# Substitutions in a nanobody against 3-oxoadipate enol-lactonase

Target, 3-oxoadipate enol-lactonase from Pseudoduganella: MPVVHLDGVAIHFETAGDRRRPCLLLSNSLGTDLSMWDAQTDALASAYFVVRYDTRGHGRSSSPPGPYTVAQLGGDALALLDHLDIERAHVCGLSMGGVTAQWLAVHAPHRVLKLVLANTAARVGTRDGWMDRAASVRSGGLDAIAESSASRWFTAGWAAANAAIAARMADKLRRQDAEGYAACCEALAVADLRGDTTRIAAPTLVIAGRHDPVTTVADGEALCSAIGQSQLAVLEASHISNVEDPASFSAVLRKFLTQRKL

Starting binder, a nanobody (VHH): QVQLVESGGGMVQPGGSLRLSCAASGFTFSDYIMSWVRRAPGKGPEWVSTITSIGNIPYYADSVKGRFTISRDNAKNTLYLQMNSLKPEDTALYYCARKEIIYGPEPGEDHWGQGTQVTVSS

Co-folded model of the target and the binder:
């Protein structure tokens, strides 16, 4: 089981595909583990060296004391690439992972080939909303957040038709480390990249979910407006669009990664 | 058919000003995010500025921030770029671009005009 030991944190990761091919780094949504990317790994490992990891405080990664920052989340990704001896990668992040990916594109642009920002924004949620969630999780654990996850993450029709998948993802959230989850909430509470997104020079694909109540199509349009070399795709899905519509997500991702520079 | 026609380029001395216009036709202009992109001699495209569909939020590349102002008049189907304090490094062919949004699994390709030449030299 691959784990990289970094300055004060152990990061669990998995790789798939031929090491000699271009790297695709996948960064997770809050409350998930690297298995959220199973469909994309299966679809893309024949053409890319796919690297996915558990965010600090999640999955099989360690949970150092918080609060966390987006700079720490981005630094973990950089240290993982350094450990694997990968100078530059395509970076795809969803939601919290999209904030991490933006941070990388702004603060470590020489490490980023192409950027994919899925179901995310330059600022996700509100300070008070995230601080309230952090406090709630610390006092009461993750059961309530996990019980409501299907309605935040998926369209109602899809969740009903795919109840076993939705239940497994809710169960994975329920089993996260509550302190690690709360520390990531605190990172999102102070994260604001709206002043920085115009500095993103990497070719960028923005993916939005039409029915996403957390990060809207308008949030995706704002990213696309601020990032000079960018394209927007809107999928018939909610917040975790790569799980809800894996065929469309993987197809638009593959199409974008194979395009020649604009 | 989508048409974007740029005008207002020309030769100007350093420190001077120009105002570019882009006349749009063949689509509902007010539905689209619009951009200016430039190509300096021997270089690839460089993004300059973007404005939201209703015109309320502009974005600028760091190299032009504070000197250039993007605006649009949706009633006239026209995009503008006011360029002040021009420098020799602003010399380029300037293009108007419509950002394409496609609801589905493929991203759209932007539509570009033919460009208007801006030359800043002493």
């Amino acid at each position: 089981m691959p784990v990289v030991h970094l300055d004060g944190v152990a990061i669990h990761f998995e790789t798939a595909g031929d090491r000699r091919r271009p790297c695709l780094l996948l960064s997770n949504s809050l409350g998930t583990d690297l298995s959220m990317w199973d469909a994309q790994t299966d679809a893309l490992a024949s053409a890319y060296f796919v690297v996915r990891y558990d965010t600090r405080g999640h999955g099989r990664s360690s949970s150092p004391p918080g609060p966390y920052t987006v700079a720490q989340l981005g630094g973990d990704a950089l240290a993982l690439l350094d450990h694997l001896d990968i100078e530059r990668a395509h970076v795809c992040g969803l939601s919290m992972g999209g904030v991490t990916a933006q941070w990388l594109a702004v603060h470590a642009p020489h490490r980023v080939l192409k950027l994919v920002l899925a179901n995310t924004a330059a600022r996700v949620g509100t300070r008070d909303g995230w601080m309230d969630r952090a406090a709630s999780v610390r006092s009461g654990g993750l059961d309530a957040i996990a019980e409501s996850s299907a309605s935040r993450w998926f369209t109602a029709g899809w969740a009903a038709a795919n109840a076993a998948i939705a239940a497994r993802m809710a169960d994975k959230l329920r089993r996260q480390d509550a302190e690690g989850y709360a520390a990531c909430c605190e990172a999102l509470a102070v994260a604001d990249l709206r002043g920085d997104t115009t500095r993103i020079a990497a070719p960028t694909l923005v993916i939005a979910g039409r029915h996403d109540p957390v990060t809207t199509v308008a949030d995706g349009e704002a990213l696309c407006s601020a990032i000079g070399q960018s394209q927007l795709a809107v999928l018939e899905a909610s917040h975790i669009s790569n799980v809800e519509d894996p065929a469309s997500f993987s197809a638009v991702l593959r199409k974008f990664l194979t395009q020649r520079k604009l | 058919q989508v048409q974007l026609v740029e005008s207002g380029g020309g030769m100007v001395q350093p420190g001077g000003s120009l105002r570019l216009s882009c006349a749009a036709s063949g689509f509902t202009f007010s539905d689209y995010i619009m951009s200016w992109v430039r190509r300096a001699p021997g270089k690839g495209p460089e993004w300059v500025s973007t404005i939201t569909s209703i015109g309320n939020i502009p974005y600028y590349a760091d190299s032009v921030k504070g000197r250039f102002t993007i605006s649009r008049d949706n009633a006239k189907n026209t995009l503008y770029l006011q360029m002040n304090s021009l420098k020799p490094e602003d010399t380029a062919l300037y293009y108007c671009a419509r950002k394409e949004i496609i609801y589905g699994p493929e991203p759209g390709e932007d539509h570009w005009g033919q460009g208007t030449q801006v030359t800043v030299s002493s």

The site spans target helices around Thr198, Ser225 and Val252 and a strand from Gln229 to Leu235. The binder's CDR2 and framework meet the Thr198–Ser225 patch, while CDR3 follows the strand. Numbering is sequential along each chain, with no antibody scheme.

The structures and binding effects described here, however plausible, are computed rather than measured. Each mutant is made from and compared with the template, the best design so far.

## 1. Threonine in place of Tyr59

Binder Tyr59, in CDR2, rests against target Thr198, Ser225 and Ala226. Relative to the template, predicted binding deteriorates. The mutant cannot be placed reliably, perhaps because threonine is too small to cover this patch.

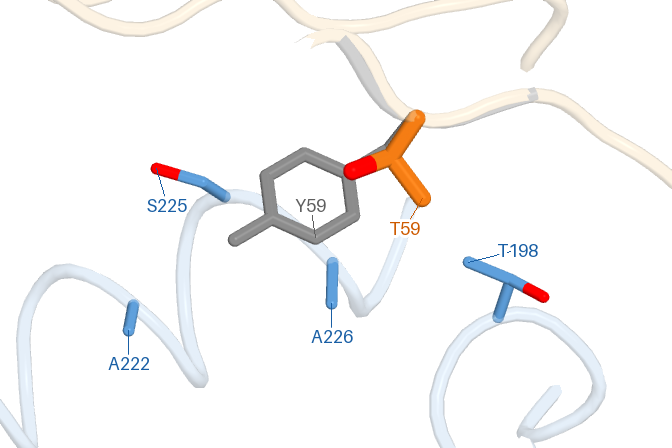
Threonine (orange) in place of Tyr59 (gray), overlaid on the template pose, with target Thr198, Ala222, Ser225 and Ala226 (blue). Only one of the repeated predictions is pictured each time, with dashes for its possible hydrogen bonds; some don't hold up in repeat predictions, and the text doesn't count them.

## 2. Isoleucine in place of Tyr103

Binder Tyr103, in CDR3, lies against target Arg210 and Val234. Assuming the binder acquires isoleucine, the complex is expected to be less stable. No dependable pose emerges, suggesting that hydrophobicity alone cannot replace the phenolic ring.

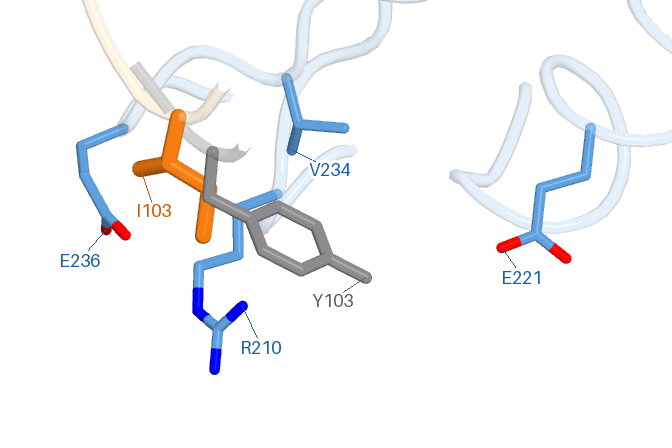
Isoleucine in place of Tyr103, with target Arg210, Glu221, Val234 and Glu236.

## 3. Valine in place of Tyr103

The same tyrosine, beside target Arg210 and Val234, is replaced. In the presence of valine, modelled binding appears diminished. Placement is again uncertain; both β-branched residues probably lack the ring's reach and flat face.

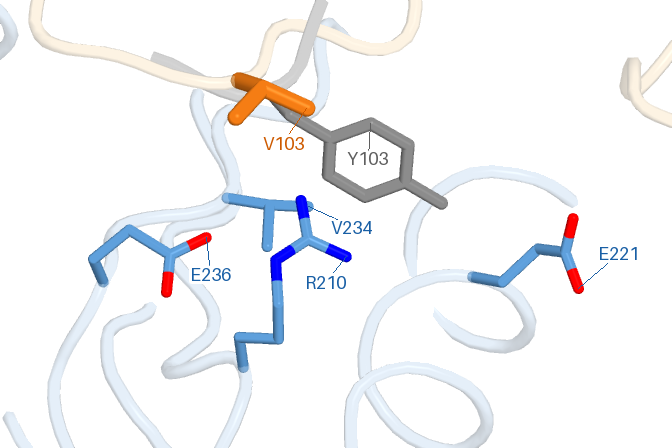
Valine in place of Tyr103, with target Arg210, Glu221, Val234 and Glu236.

## 4. Isoleucine in place of Pro107, asparagine in place of Asp110

In CDR3, Pro107 touches target Gln231 and Val252, while Asp110 has no lasting contact. With both substitutions, the predicted association seems to improve, and this mutant becomes the template.

Ile107 additionally reaches target Leu205 and Lys255, and Asn110 hydrogen-bonds to the backbone of target Arg260. Framework Val37 and Arg39 engage target Leu262, while binder Lys99 shifts its hydrogen bond from the backbone of target Ser230 to that of Cys224. Fuller nonpolar packing and removal of a charge may both help, but their effects cannot be separated.

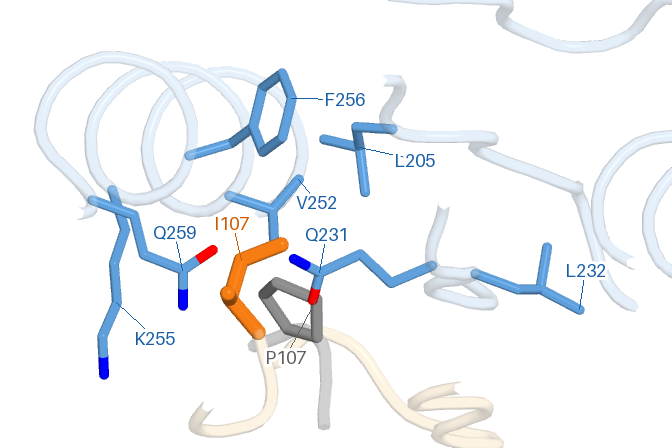
Isoleucine in place of Pro107, with target residues including Leu205, Gln231, Val252 and Lys255.

## 5. Serine in place of Thr52

Binder Thr52, in CDR2, only grazes target Ser225. With serine in place, predicted binding is weaker than for the template. The marginal contact persists, but binder Tyr103, Ile107 and Asn110 lose target Val217, Leu205 and Arg260, respectively. How one missing methyl group would cause these distant losses is unclear.

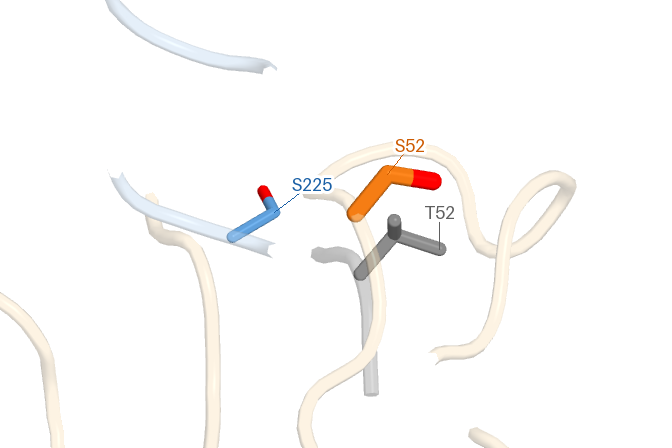
Serine in place of Thr52, with target Ser225.

## 6. Glutamate in place of Tyr103

Tyr103 now contacts target Val217 and Val234 and hydrogen-bonds to Glu221 and the Arg210 backbone. Relative to the template, computed binding deteriorates. Glu103 forms a salt bridge with target Arg210 but sits near Glu236, and the framework loses its contacts with target Leu262. Charge repulsion and lost ring packing probably outweigh the new ion pair.

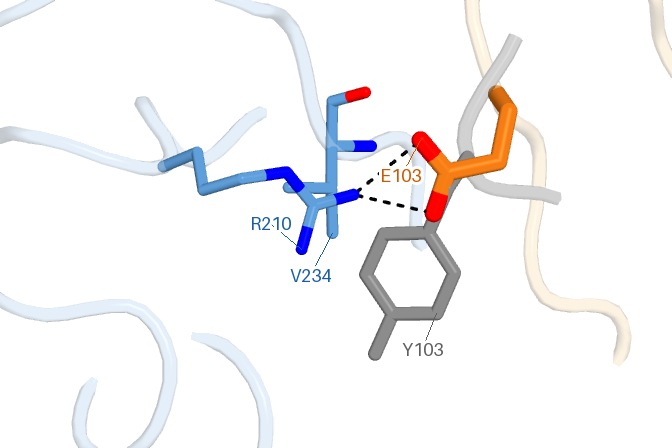
Glutamate in place of Tyr103, with the template overlaid on the mutant pose, beside target Arg210 and Val234.

## 7. Isoleucine in place of Glu106, aspartate in place of Ile107

In CDR3, Glu106 skims target Ala233 and Val252, while Ile107 nestles among Leu205, Gln231, Val252 and Lys255. Assuming the binder acquires both substitutions, the complex is predicted to be far less stable. No reliable pose results. Burying aspartate in a largely nonpolar patch is a likely cost, although Ile106 may contribute.

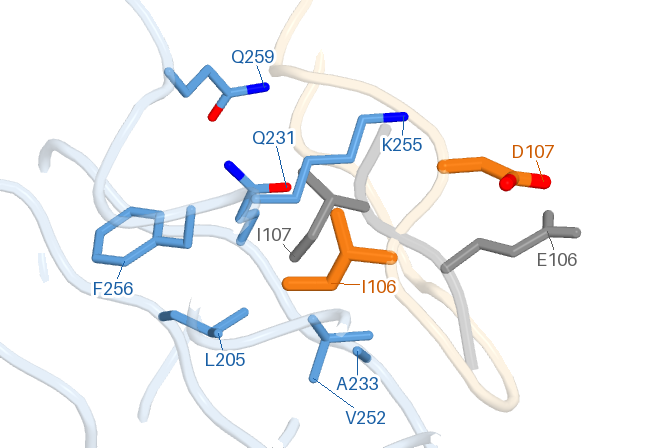
Isoleucine and aspartate in place of Glu106 and Ile107, overlaid on the template pose, with target residues including Leu205, Val252 and Lys255.

## 8. Methionine in place of Glu106

Glu106, at the fringe of target Ala233 and Val252, now changes alone. In the presence of methionine, predicted binding appears diminished. Met106 scarcely reaches Val252, binder Ile107 loses that residue, and hydrogen bonds to target Arg260 and Leu262 disappear. A nonpolar side chain seems to find little to bury here.

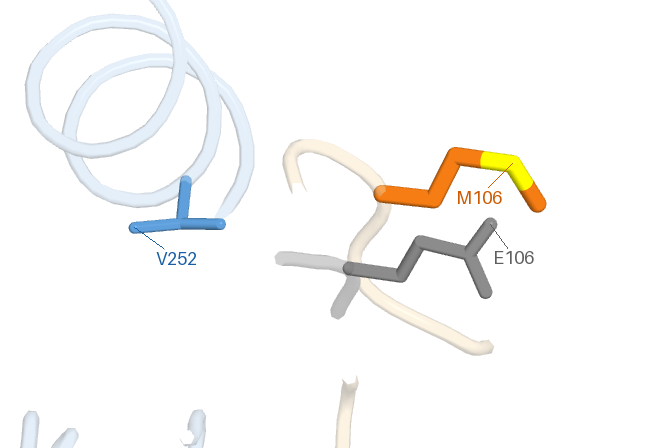
Methionine in place of Glu106, with target Val252.

## 9. Threonine in place of Ile102

Binder Ile102, in CDR3, forms backbone-to-backbone hydrogen bonds with target Leu232 and Val234. With threonine, the modelled association seems to improve, and the substitution is carried forward.

The backbone pairing is preserved. Binder Glu106 gains a salt bridge with target Lys255, and Pro105 meets target Ser248. Binder Tyr103 trades its hydrogen bond to target Arg210 for packing, while contacts between Tyr103 and target Val217 and between Val37 and target Leu262 lapse. Threonine may keep the strand-favoring β-branch while its smaller, more polar side chain lets the loop resettle.

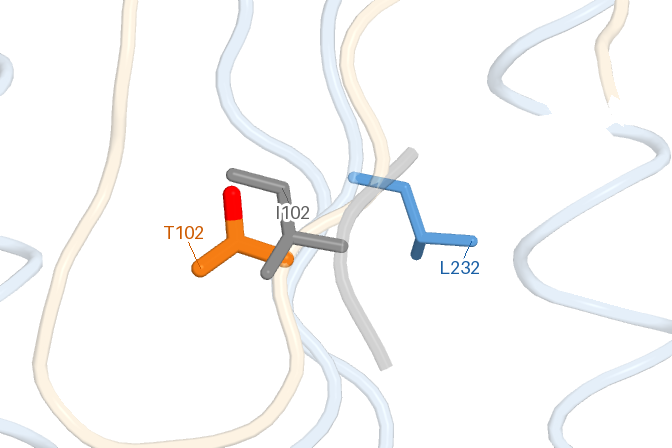
Threonine in place of Ile102, with target Leu232.

## 10. Serine in place of Thr52, glycine in place of Pro105

Thr52 brushes target Ser225, and Pro105, in CDR3, sits against target Ser248. With both substitutions in place, computed binding is weaker than for the template. Ser52 remains peripheral, and Gly105 only skirts target Ser248, Ala251 and Val252. Lost proline packing and rigidity may matter, but Ser52 is itself unfavorable in mutant 5.

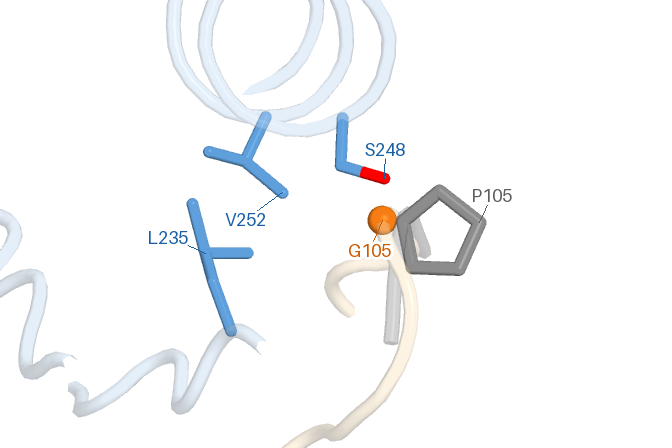
Glycine in place of Pro105, with target Leu235, Ser248 and Val252.

## 11. Asparagine in place of Tyr59

Tyr59 still covers target Thr198, Ser225 and Ala226. Relative to the template, predicted binding deteriorates. Asn59 retains these neighbors and adds hydrogen bonds to Ser225, yet despite further gains elsewhere, binder Gly104 loses its backbone pairing with target Val234. Polar bonds, which compete with water, may not repay the loss of a broad ring.

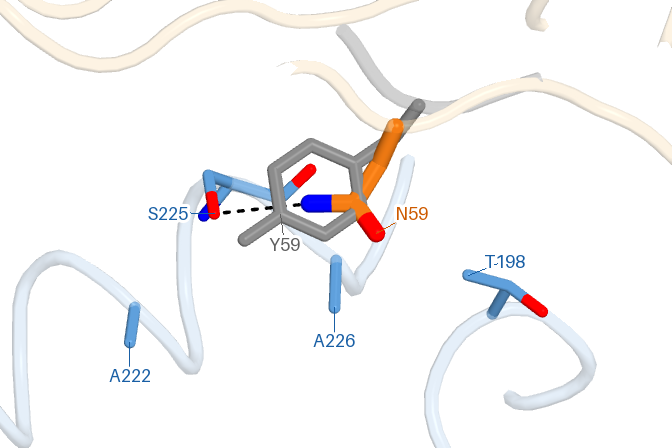
Asparagine in place of Tyr59, with target Thr198, Ala222, Ser225 and Ala226.

## 12. Isoleucine in place of Tyr103, arginine in place of Glu106

Tyr103 touches target Arg210 and Val234, and Glu106 pairs with target Lys255. Assuming the binder acquires both substitutions, the complex is expected to be much less stable. The pose is unresolved. Placing a positive charge near Lys255 plausibly compounds the ring loss seen in mutant 2.

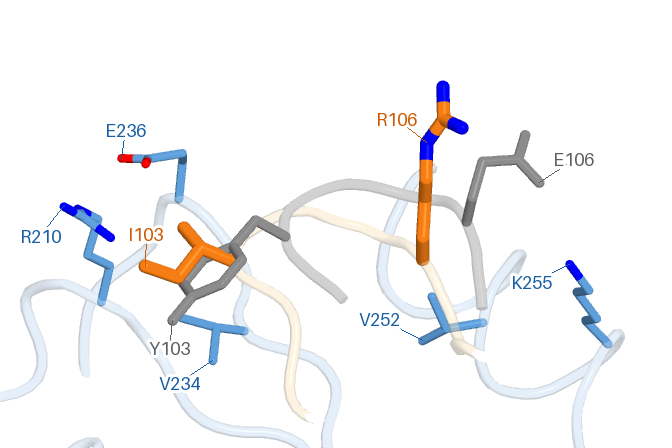
Isoleucine and arginine in place of Tyr103 and Glu106, with target residues including Arg210, Val234 and Lys255.

## 13. Serine in place of Thr52, glycine in place of Asn56

In CDR2, Thr52 lightly touches target Ser225, and Asn56 has no consistent partner. In the presence of both substitutions, predicted binding appears enhanced, and the pair joins the template. The contacts are unchanged and do not explain the gain. Glycine may ease a turn in the loop, but it is not tested without Ser52.

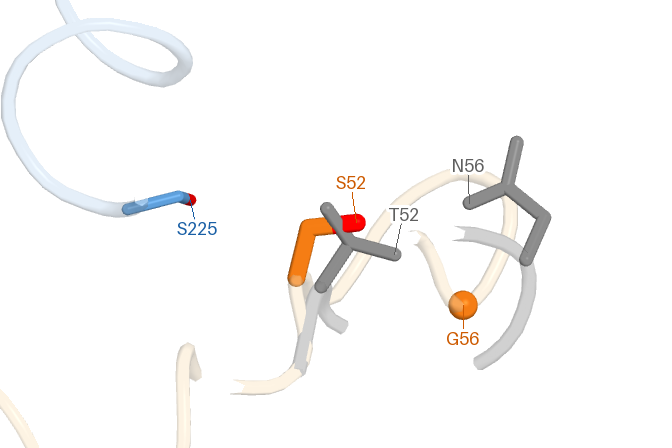
Serine and glycine in place of Thr52 and Asn56, with target Ser225.

## 14. Glutamate in place of Ile33, arginine in place of Thr50

Ile33, in CDR1, presses against target Cys224 and Ser225; Thr50, in CDR2, also meets Ser225. With these substitutions, the computed association seems to deteriorate sharply. No trustworthy pose is found. Long, charged side chains probably fit poorly against this helix, though either could be responsible.

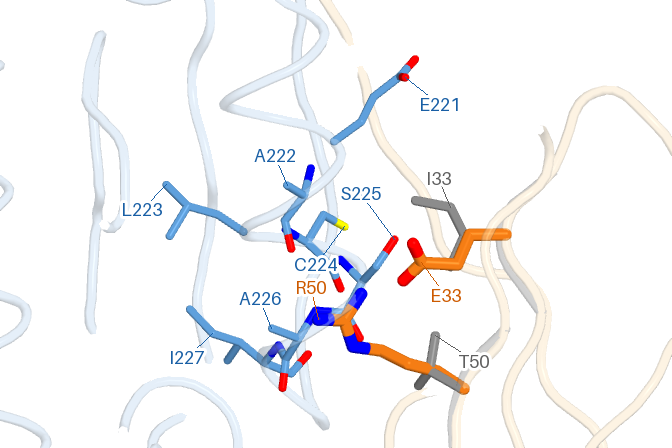
Glutamate and arginine in place of Ile33 and Thr50, overlaid on the template pose, with target Glu221 through Ile227.

## 15. Leucine in place of Ile107, proline in place of Gly108

Ile107 contacts target Val252, Lys255 and Phe256, and the Gly108 backbone hydrogen-bonds to target Gln231 and Gln259. With both substitutions in place, predicted binding is far weaker than for the template.

Leu107 loses target Val252 but reaches Leu205, Gln231 and Gln259, while Pro108 keeps only the bond to Gln231. These contacts hardly account for so large a decline. Proline may strain the loop, but its effect is not isolated.

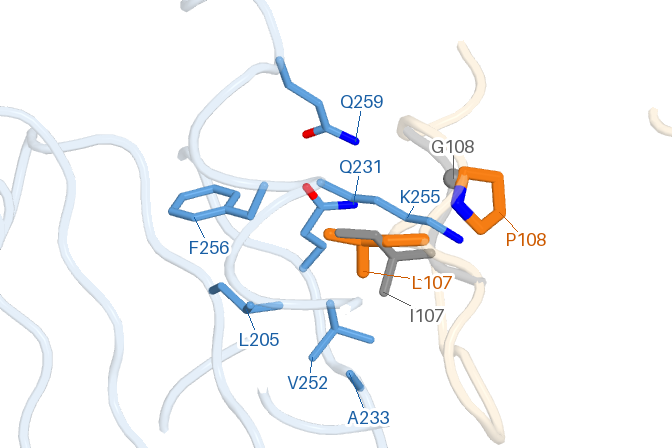
Leucine and proline in place of Ile107 and Gly108, with target residues including Gln231, Val252, Phe256 and Gln259.

## 16. Leucine in place of Tyr59, leucine in place of Gly104

Tyr59 lies over target Thr198, Ser225 and Ala226, and Gly104 pairs with the backbone of target Val234. Relative to the template, modelled binding deteriorates greatly. The mutant has no well-defined placement. Loss of the ring, crowding of the paired strand, or both may be responsible.

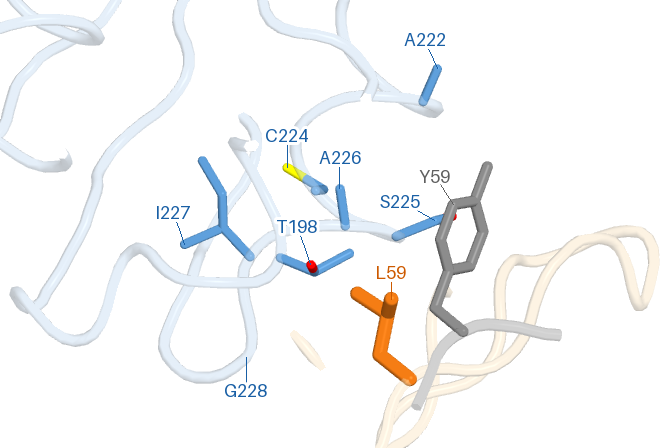
Leucine in place of Tyr59, overlaid on the template pose, with target residues including Thr198, Ser225 and Ala226.

## 17. Glycine in place of Glu100

Binder Glu100, in CDR3, pairs through its backbone with target Leu232. Assuming the binder acquires glycine, the complex is predicted to be less stable. That pairing survives and packing extends to target Ala233 and Leu205, but binder Gly108 and Asn110 lose hydrogen bonds to target Gln259 and Ser230, respectively. Added flexibility may loosen the loop.

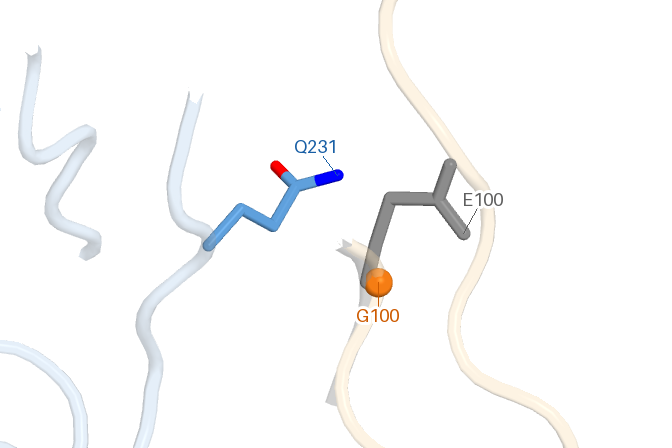
Glycine in place of Glu100, with target Gln231.

## The final design and what the predictions favor

Mutant 13 is the best design, predicted to bind far better than the starting nanobody through a confidently modelled interface. It carries Ser52, Gly56, Thr102, Ile107 and Asn110.

Final binder: QVQLVESGGGMVQPGGSLRLSCAASGFTFSDYIMSWVRRAPGKGPEWVSTISSIGGIPYYADSVKGRFTISRDNAKNTLYLQMNSLKPEDTALYYCARKEITYGPEIGENHWGQGTQVTVSS

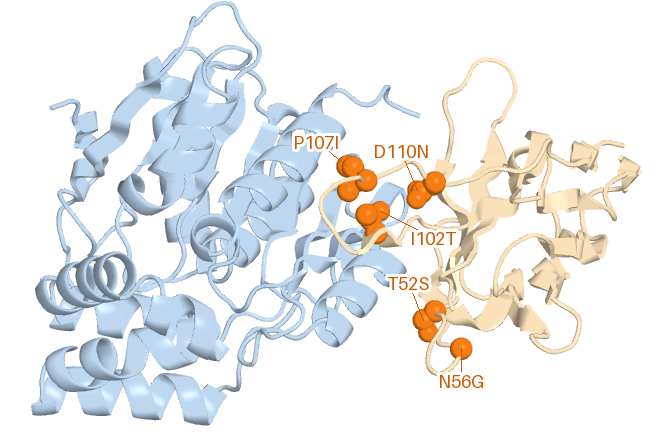
The final complex, with the target pale blue, the binder pale orange and side chains that differ from the start as orange spheres.

The predictions favor a CDR3 whose backbone pairs with target Leu232 and Val234 through binder Glu100, Thr102 and Gly104, with threonine preferred to isoleucine at 102. Around this pairing they favor Tyr103 against target Val234, an acidic residue at 106 facing target Lys255, and nonpolar Ile107 against target Val252 and Phe256. Ile107 is favorable together with Asn110, as Gly56 is with Ser52; the individual shares remain unknown.

On the target's Thr198–Ser225 patch, the predictions favor retaining the binder's aromatic Tyr59, alongside the untested Trp47, and the uncharged pair Ile33 and Thr50. They disfavor smaller replacements for either tyrosine, even those adding polar bonds, and glycine at 100. Paired substitutions further suggest avoiding charge at binder positions 33, 50 and 107, a positive charge at 106, bulk at 104, glycine at 105 and proline at 108.